Substitutions in an antibody Fv designed against a DUF4286 family protein

The target is a DUF4286 family protein from a Chitinophagaceae bacterium: MIVYNITMQVSWAVHVAWRQWLADEYLPAILATGLFTHYQLVRVMEVDEEEGATYAMQLYSSDIQTFREFRNSHLPGLQNIERNLWGDNVFSFNSLMEVIN

The starting Fv, with each chain numbered sequentially: VH: DVQLKQSGSSLVQPSQSLSVTCTVSGFSLTDYRVHWVRQSPGKGLEWLGVILLHPLALYNAAFISRLSITKDNSKSQVFFKMNSLQARDTAIYYCARGENPGSFFDPLKYWGQGTSVTVSS VL: DIQVTQTPSSLSASLGGKVTITCKTSQDIYDNLAWYQHKPGKGPRLLIHYASNLEPGIPSRFSGSGSGRDYSFSISNLEPEDIATYYCLQFFINLTFGGGTKLEIK

Predicted complex (target, then binder):
């Protein structure tokens, strides 16, 4: 089981609109690929929130090959949309992890 | 029955604005994204932008400074506005929809009838 | 942005013949390519999606092939109704049409 974790730092200026968009648009589009079995969206606690909130979206893929299909065929388009809509108001970074136990 | 019906043709003076309404039926604007494309004698088909499921739009970079796409889900209407028209903007403007509701970018299958726009002078 | 180069810009061919049009992209688009027919007074008509998949109701004399950055479209057994302008469309990260190919039949 592979976990693709996306950490997103979201400025307060766009926070409400970004939350609505994430729920109505972005997450449904990711899940519509059929390449993830489940997900978890969490807010990161006990961090500096002066400039905005921090979220982590954890996407679970059955194996590394399924994740690589997502990365090669879908992720570039998703990143392009995020950047065009939010620019510097949303800063994203990610990690690829394997479930141990 | 998927249909996209556009408002009629326009004669526009240079530097004026174009407004086109695309009224859809047979599907909901909460389920499908609607694109705008134009056909001009000089450049053929050009993609202009898309209104997303959430009412935000993405635009072709060449048009972003003068283009606004909005919608009203309850009226099944998409609104296209383009400012500062010049002679090179003379074209047929189309709204169009893809087949797959899950995709941001999809082959455009269903097309409106087109709105012929002439920019005089 | 993804650049799309469609060649040739115009073609002239005989009835019953075969023509081939090519589209090249500036980067891999993972088969996110479509082909359209456009006739004066009508909206564009989708012929082929995902590089090689024929749309329902489109004659089998139309075909598409290719992968990566290099894609081809062919019409065999040309008929008078095939007089049109043909476009490719990349739909990977946004939408970009090729410059078009005007087909004439002698």

All structures and binding effects described here are computed, and none is measured.

Problem: What does heavy-chain H54K/F105W do to the starting design?

Solution: It is predicted to improve binding and becomes the parent for the next step. In CDR-H2, Lys54 gives up histidine's contact with target Gln20, keeps those with Trp21 and Glu25, and adds a salt bridge to Asp24. In CDR-H3, Trp105 rests on target Ile81 as phenylalanine did. A positive charge plausibly suits the acidic Asp24 and Glu25, but neither substitution is tested alone.

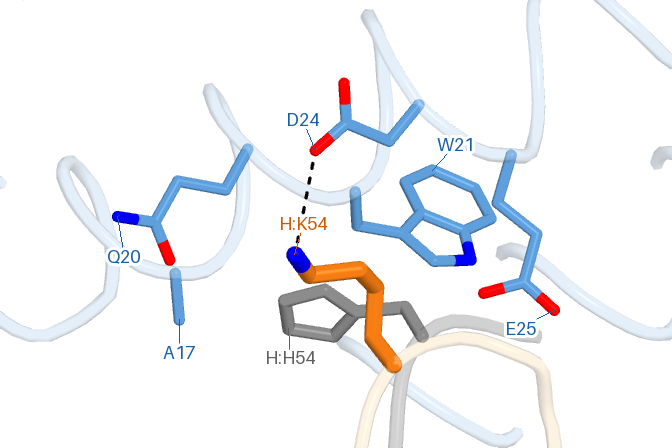
Heavy-chain H54K near target Trp21, Asp24 and Glu25, with the old side chain gray, the new one orange and target residues blue. Each close-up shows one of several predicted models, with close polar atoms joined by dashes; the discussion ignores those that don't recur across predictions.

Problem: How does heavy-chain R33Y/L58Y fare?

Solution: It is computed to be strongly unfavorable. In the parent, Arg33 forms a salt bridge with target Glu25, and Leu58 lies against target Ile81, Asn84 and Leu85. The variant cannot be placed reliably, so lost charge pairing and added bulk are only possible causes.

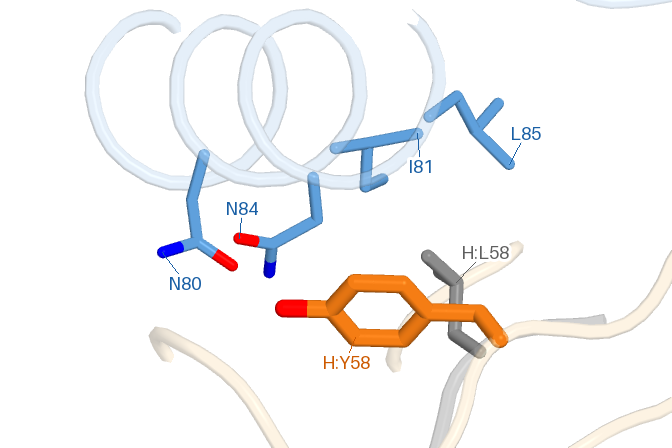
Heavy-chain L58Y, overlaid on the parent's pose, near target Ile81, Asn84 and Leu85.

Problem: What follows from heavy-chain L56W?

Solution: A large predicted loss. Leu56 nestles against target Trp21, Leu85 and Trp86, whereas tryptophan only grazes Ala17, Glu25 and Leu85. Heavy-chain Leu52, Lys54 and Leu58 also lose contacts, suggesting that the ring is too large for this hydrophobic patch and unsettles CDR-H2.

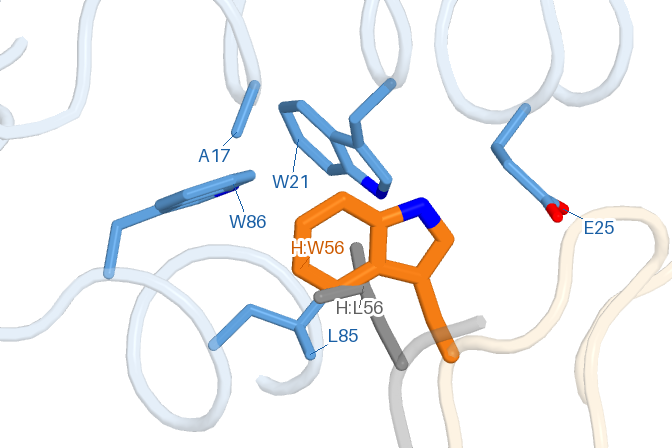
Heavy-chain L56W beside target Trp21, Leu85 and Trp86.

Problem: What about heavy-chain R33Y with light-chain F92L?

Solution: The pair is predicted to bind far worse. It removes the arginine that pairs with target Glu25 and the ring that lies on target Ser73 and Pro76. No dependable complex emerges, though the recurrence of R33Y casts suspicion on the missing salt bridge.

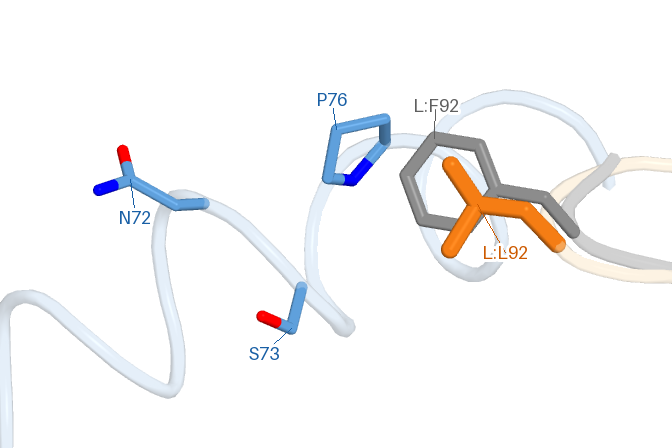
Light-chain F92L, overlaid on the parent's pose, near target Asn72, Ser73 and Pro76.

Problem: How does heavy-chain L56W/F104P compare with the parent?

Solution: It is predicted to be very harmful, and its binding geometry is uncertain. In the parent, Phe104 spans target Glu25, Tyr26, Ala29, Leu78 and Ile81. Proline is unlikely to cover that surface, but L56W alone could account for the loss.

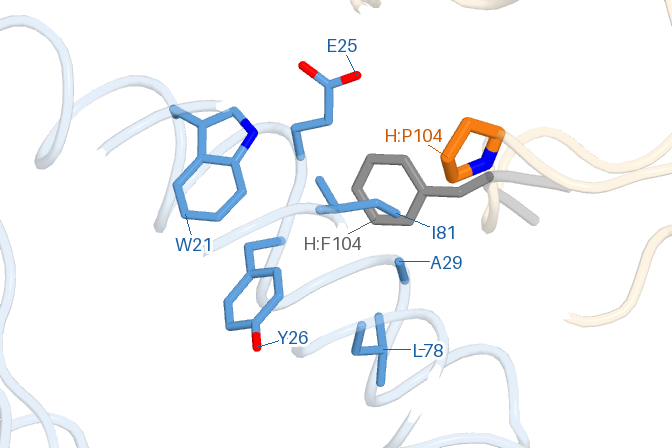
Heavy-chain F104P, overlaid on the parent's pose, near target Tyr26, Ala29 and Leu78.

Problem: What is the effect of heavy-chain P55R/L56W?

Solution: It is predicted to impair binding. Pro55 has no stable contact, while Arg55 hydrogen-bonds to target Gln20. Trp56 now meets target Gln20, Trp21, Glu25 and Leu85, but still misses Trp86. The loss is smaller than with L56W alone, so arginine may partly compensate.

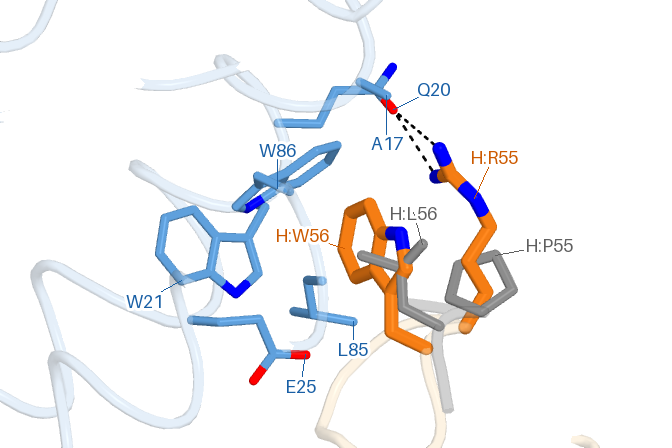
Heavy-chain P55R/L56W near target Gln20, Trp21 and Leu85.

Problem: What happens with heavy-chain L52A?

Solution: This substitution is computed to be highly unfavorable. Leu52 sits against target Leu85 in the parent. The variant has no trustworthy placement, but alanine is probably too short to preserve that hydrophobic contact or support the surrounding loop.

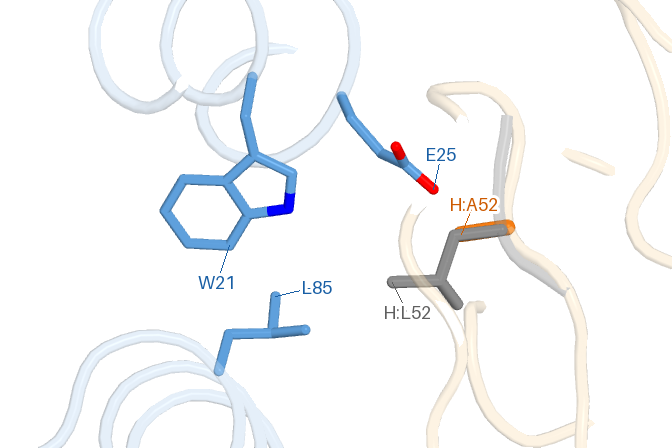
Heavy-chain L52A, overlaid on the parent's pose, near target Trp21, Glu25 and Leu85.

Problem: How does light-chain F92M fare?

Solution: It is predicted to bind better and is carried forward. Phe92 lies on target Ser73 and Pro76, while methionine only brushes that area. Elsewhere, heavy-chain Trp105 gains packing and a hydrogen bond to the backbone of target Gly77, and light-chain Asn32 hydrogen-bonds to target Ser73. The flexible side chain may let these neighbors settle closer.

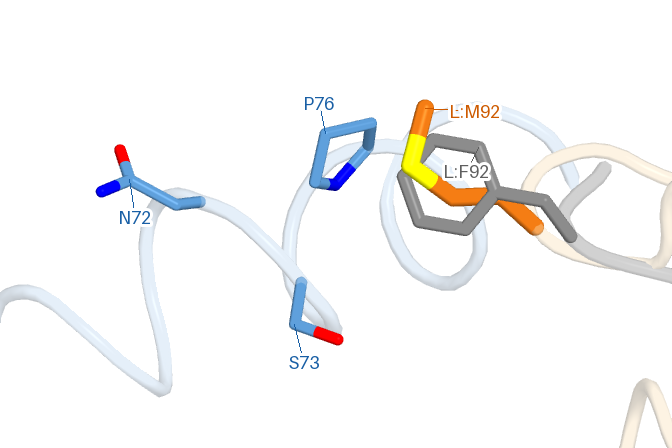
Light-chain F92M beside target Asn72, Ser73 and Pro76.

Problem: What does heavy-chain L52A/G102K do to this new parent?

Solution: It brings a large predicted loss, without a reliable model of the complex. The parent's Leu52 contacts target Glu25 and Leu85, and its Gly102 skims target Ala29 and Ala32. Since L52A is already damaging alone, lysine's effect cannot be judged.

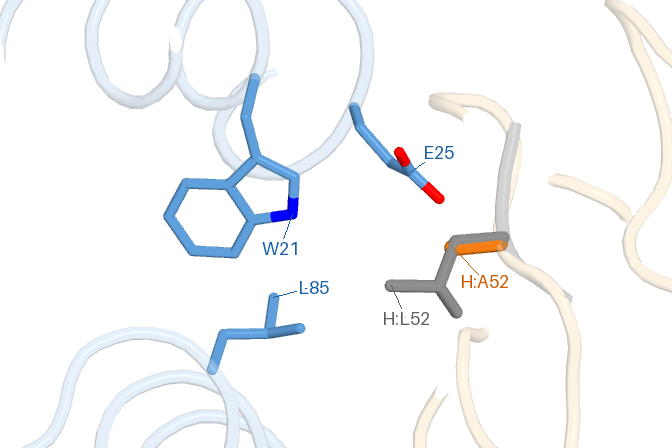
Heavy-chain L52A, superimposed on the parent's pose, beside target Glu25 and Leu85.

Problem: What comes of heavy-chain F104H with light-chain M92Q?

Solution: Together they are predicted to impair binding severely, leaving the new contacts uncertain. Both residues become more polar. Met92 touches the target only lightly, so disturbing the broad, mostly hydrophobic packing of Phe104 is the likelier cause, though an unproven one.

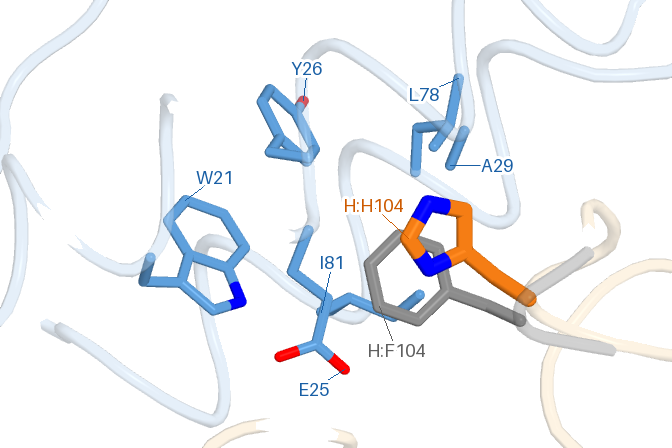
Heavy-chain F104H, overlaid on the parent's pose, near target Tyr26, Leu78 and Ile81.

Problem: What about heavy-chain L58N/S103L?

Solution: The pair is computed to be favorable and joins the parent. Asn58 keeps leucine's contact with target Ile81, drops Leu85 and hydrogen-bonds to Asn84. Ser103 has no lasting contact, whereas Leu103 reaches target Ala32 and Thr33. The polar bond, the wider nonpolar footprint or both may explain the gain.

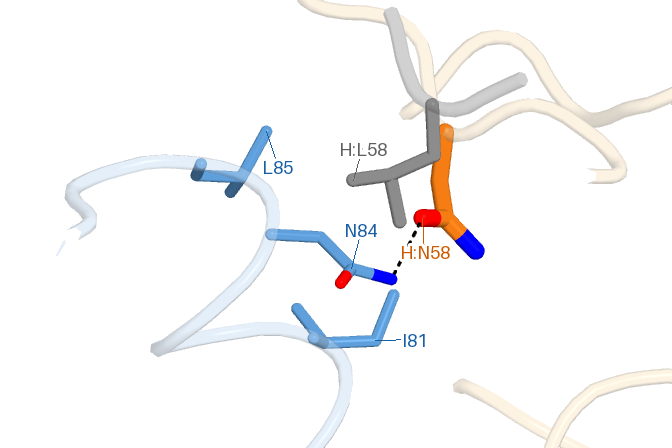
Heavy-chain L58N beside target Ile81, Asn84 and Leu85.

Problem: How does heavy-chain L56W/N100R compare?

Solution: It is predicted to bind worse. Position 100 makes no consistent contact with either side chain. Trp56 keeps target Trp21 but trades Trp86 for Gln20 and Glu25, and heavy-chain Leu52 loses target Leu85. This again suggests a poor fit for tryptophan.

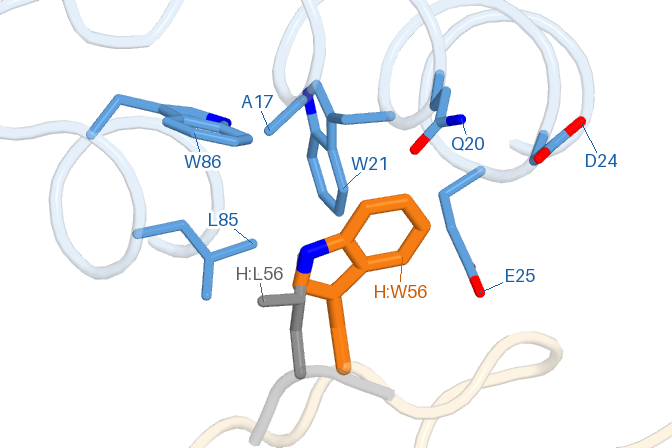
Heavy-chain L56W near target Gln20, Trp21, Glu25 and Trp86.

Problem: What follows from heavy-chain R33Y with light-chain N94D?

Solution: The combination is predicted to be very harmful. Asp94 turns a glancing contact with target Asn80 into a hydrogen bond, but Tyr33 scarcely reaches target Glu25 and the salt bridge disappears. Losing that charge pair probably outweighs the new bond, in keeping with the earlier R33Y steps.

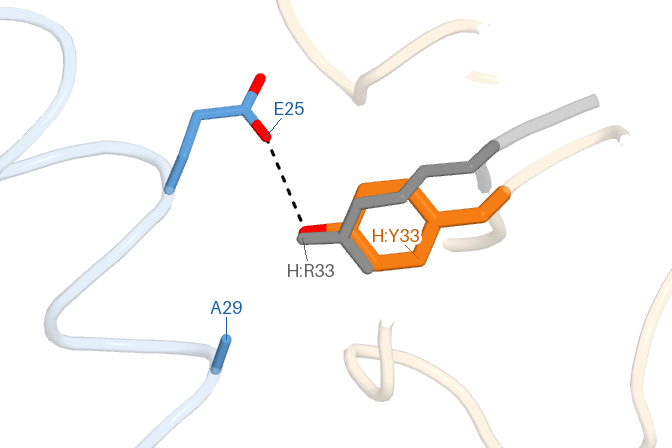
Heavy-chain R33Y beside target Glu25 and Ala29.

Problem: What is the effect of heavy-chain N58V?

Solution: It is predicted to be harmless but no better, so the parent keeps Asn58. Valine packs against target Asn84 and Leu85, replacing asparagine's Ile81 contact and hydrogen bond to Asn84. Compact nonpolar packing can apparently stand in for that bond.

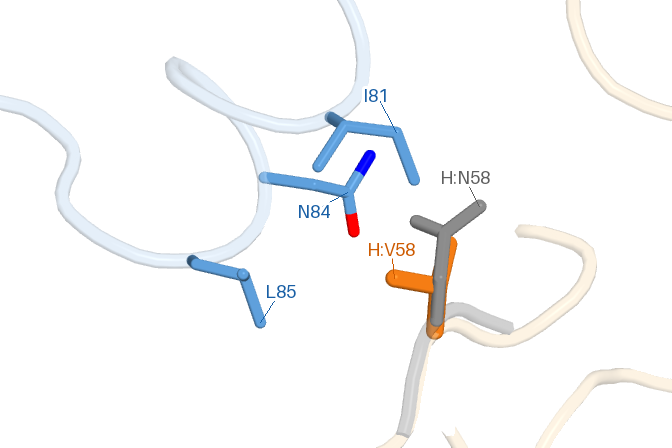
Heavy-chain N58V beside target Ile81, Asn84 and Leu85.

Problem: What happens with heavy-chain N58K and light-chain N32K?

Solution: They are computed to be strongly unfavorable. In the parent, Asn58 hydrogen-bonds to target Asn84, and Asn32 to the backbone of target Ser73. Long, charged lysines may not fit these close contacts, but the variant's placement is too uncertain to tell.

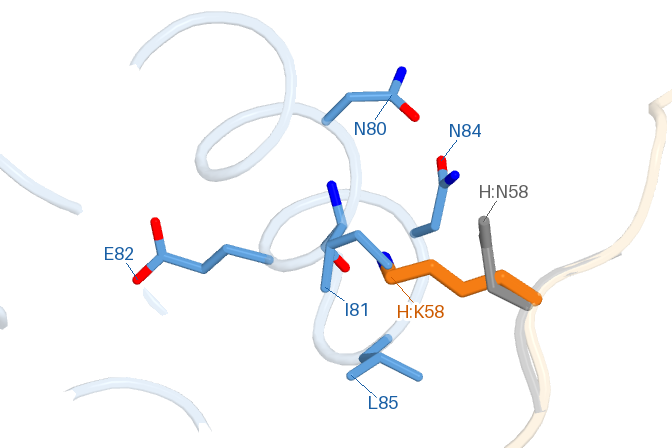
Heavy-chain N58K, overlaid on the parent's pose, near target Ile81, Asn84 and Leu85.

Problem: How does heavy-chain F104S with light-chain N94G fare?

Solution: It is predicted to bind far worse, with no well-defined complex. Asn94 only grazes target Asn80, while Phe104 packs extensively, so losing the aromatic ring seems the main cost. Glycine might also loosen CDR-L3.

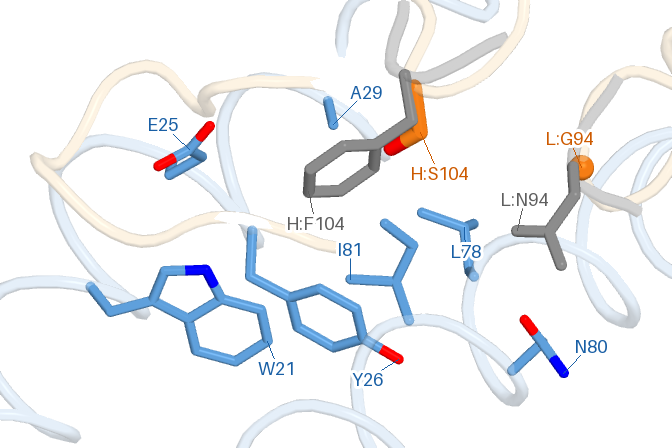
Heavy-chain F104S and light-chain N94G, overlaid on the parent's pose, near target Tyr26, Leu78 and Asn80.

The best design carries heavy-chain H54K/L58N/S103L/F105W and light-chain F92M, and is predicted to bind far better than the start, with a confidently modelled interface: VH: DVQLKQSGSSLVQPSQSLSVTCTVSGFSLTDYRVHWVRQSPGKGLEWLGVILLKPLANYNAAFISRLSITKDNSKSQVFFKMNSLQARDTAIYYCARGENPGLFWDPLKYWGQGTSVTVSS VL: DIQVTQTPSSLSASLGGKVTITCKTSQDIYDNLAWYQHKPGKGPRLLIHYASNLEPGIPSRFSGSGSGRDYSFSISNLEPEDIATYYCLQFMINLTFGGGTKLEIK

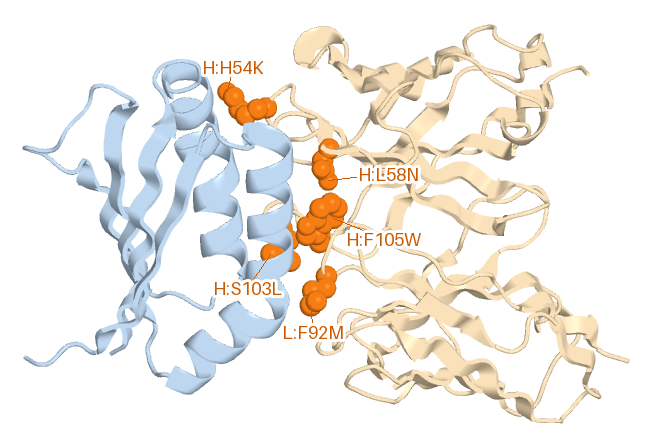
The final complex, with the target pale blue, the binder pale orange and side chains that differ from the start as orange spheres.

Against this target, the predictions favor positive charges at heavy-chain 33 and 54, facing target Glu25 and Asp24, with backbone hydrogen bonds from heavy-chain 53 and 54 also holding Glu25. They favor leucines at heavy-chain 52 and 56 for the hydrophobic patch of target Trp21, Leu85 and Trp86. In CDR-H3, they favor Phe104 across target Tyr26, Ala29, Leu78 and Ile81, flanked by Leu103 on target Ala32 and Thr33 and by Trp105 on target Gly77 and Ile81. Heavy-chain 58 accepts a compact asparagine or valine, and light-chain 92 does better with methionine than phenylalanine, alongside light-chain Asn32 bonding to target Ser73.

The predictions most directly disfavor alanine at heavy-chain 52 and tryptophan at heavy-chain 56. On the evidence of paired substitutions only, they also disfavor tyrosine in place of heavy-chain Arg33, replacing heavy-chain Phe104, tyrosine or lysine at heavy-chain 58, and lysine at light-chain 32.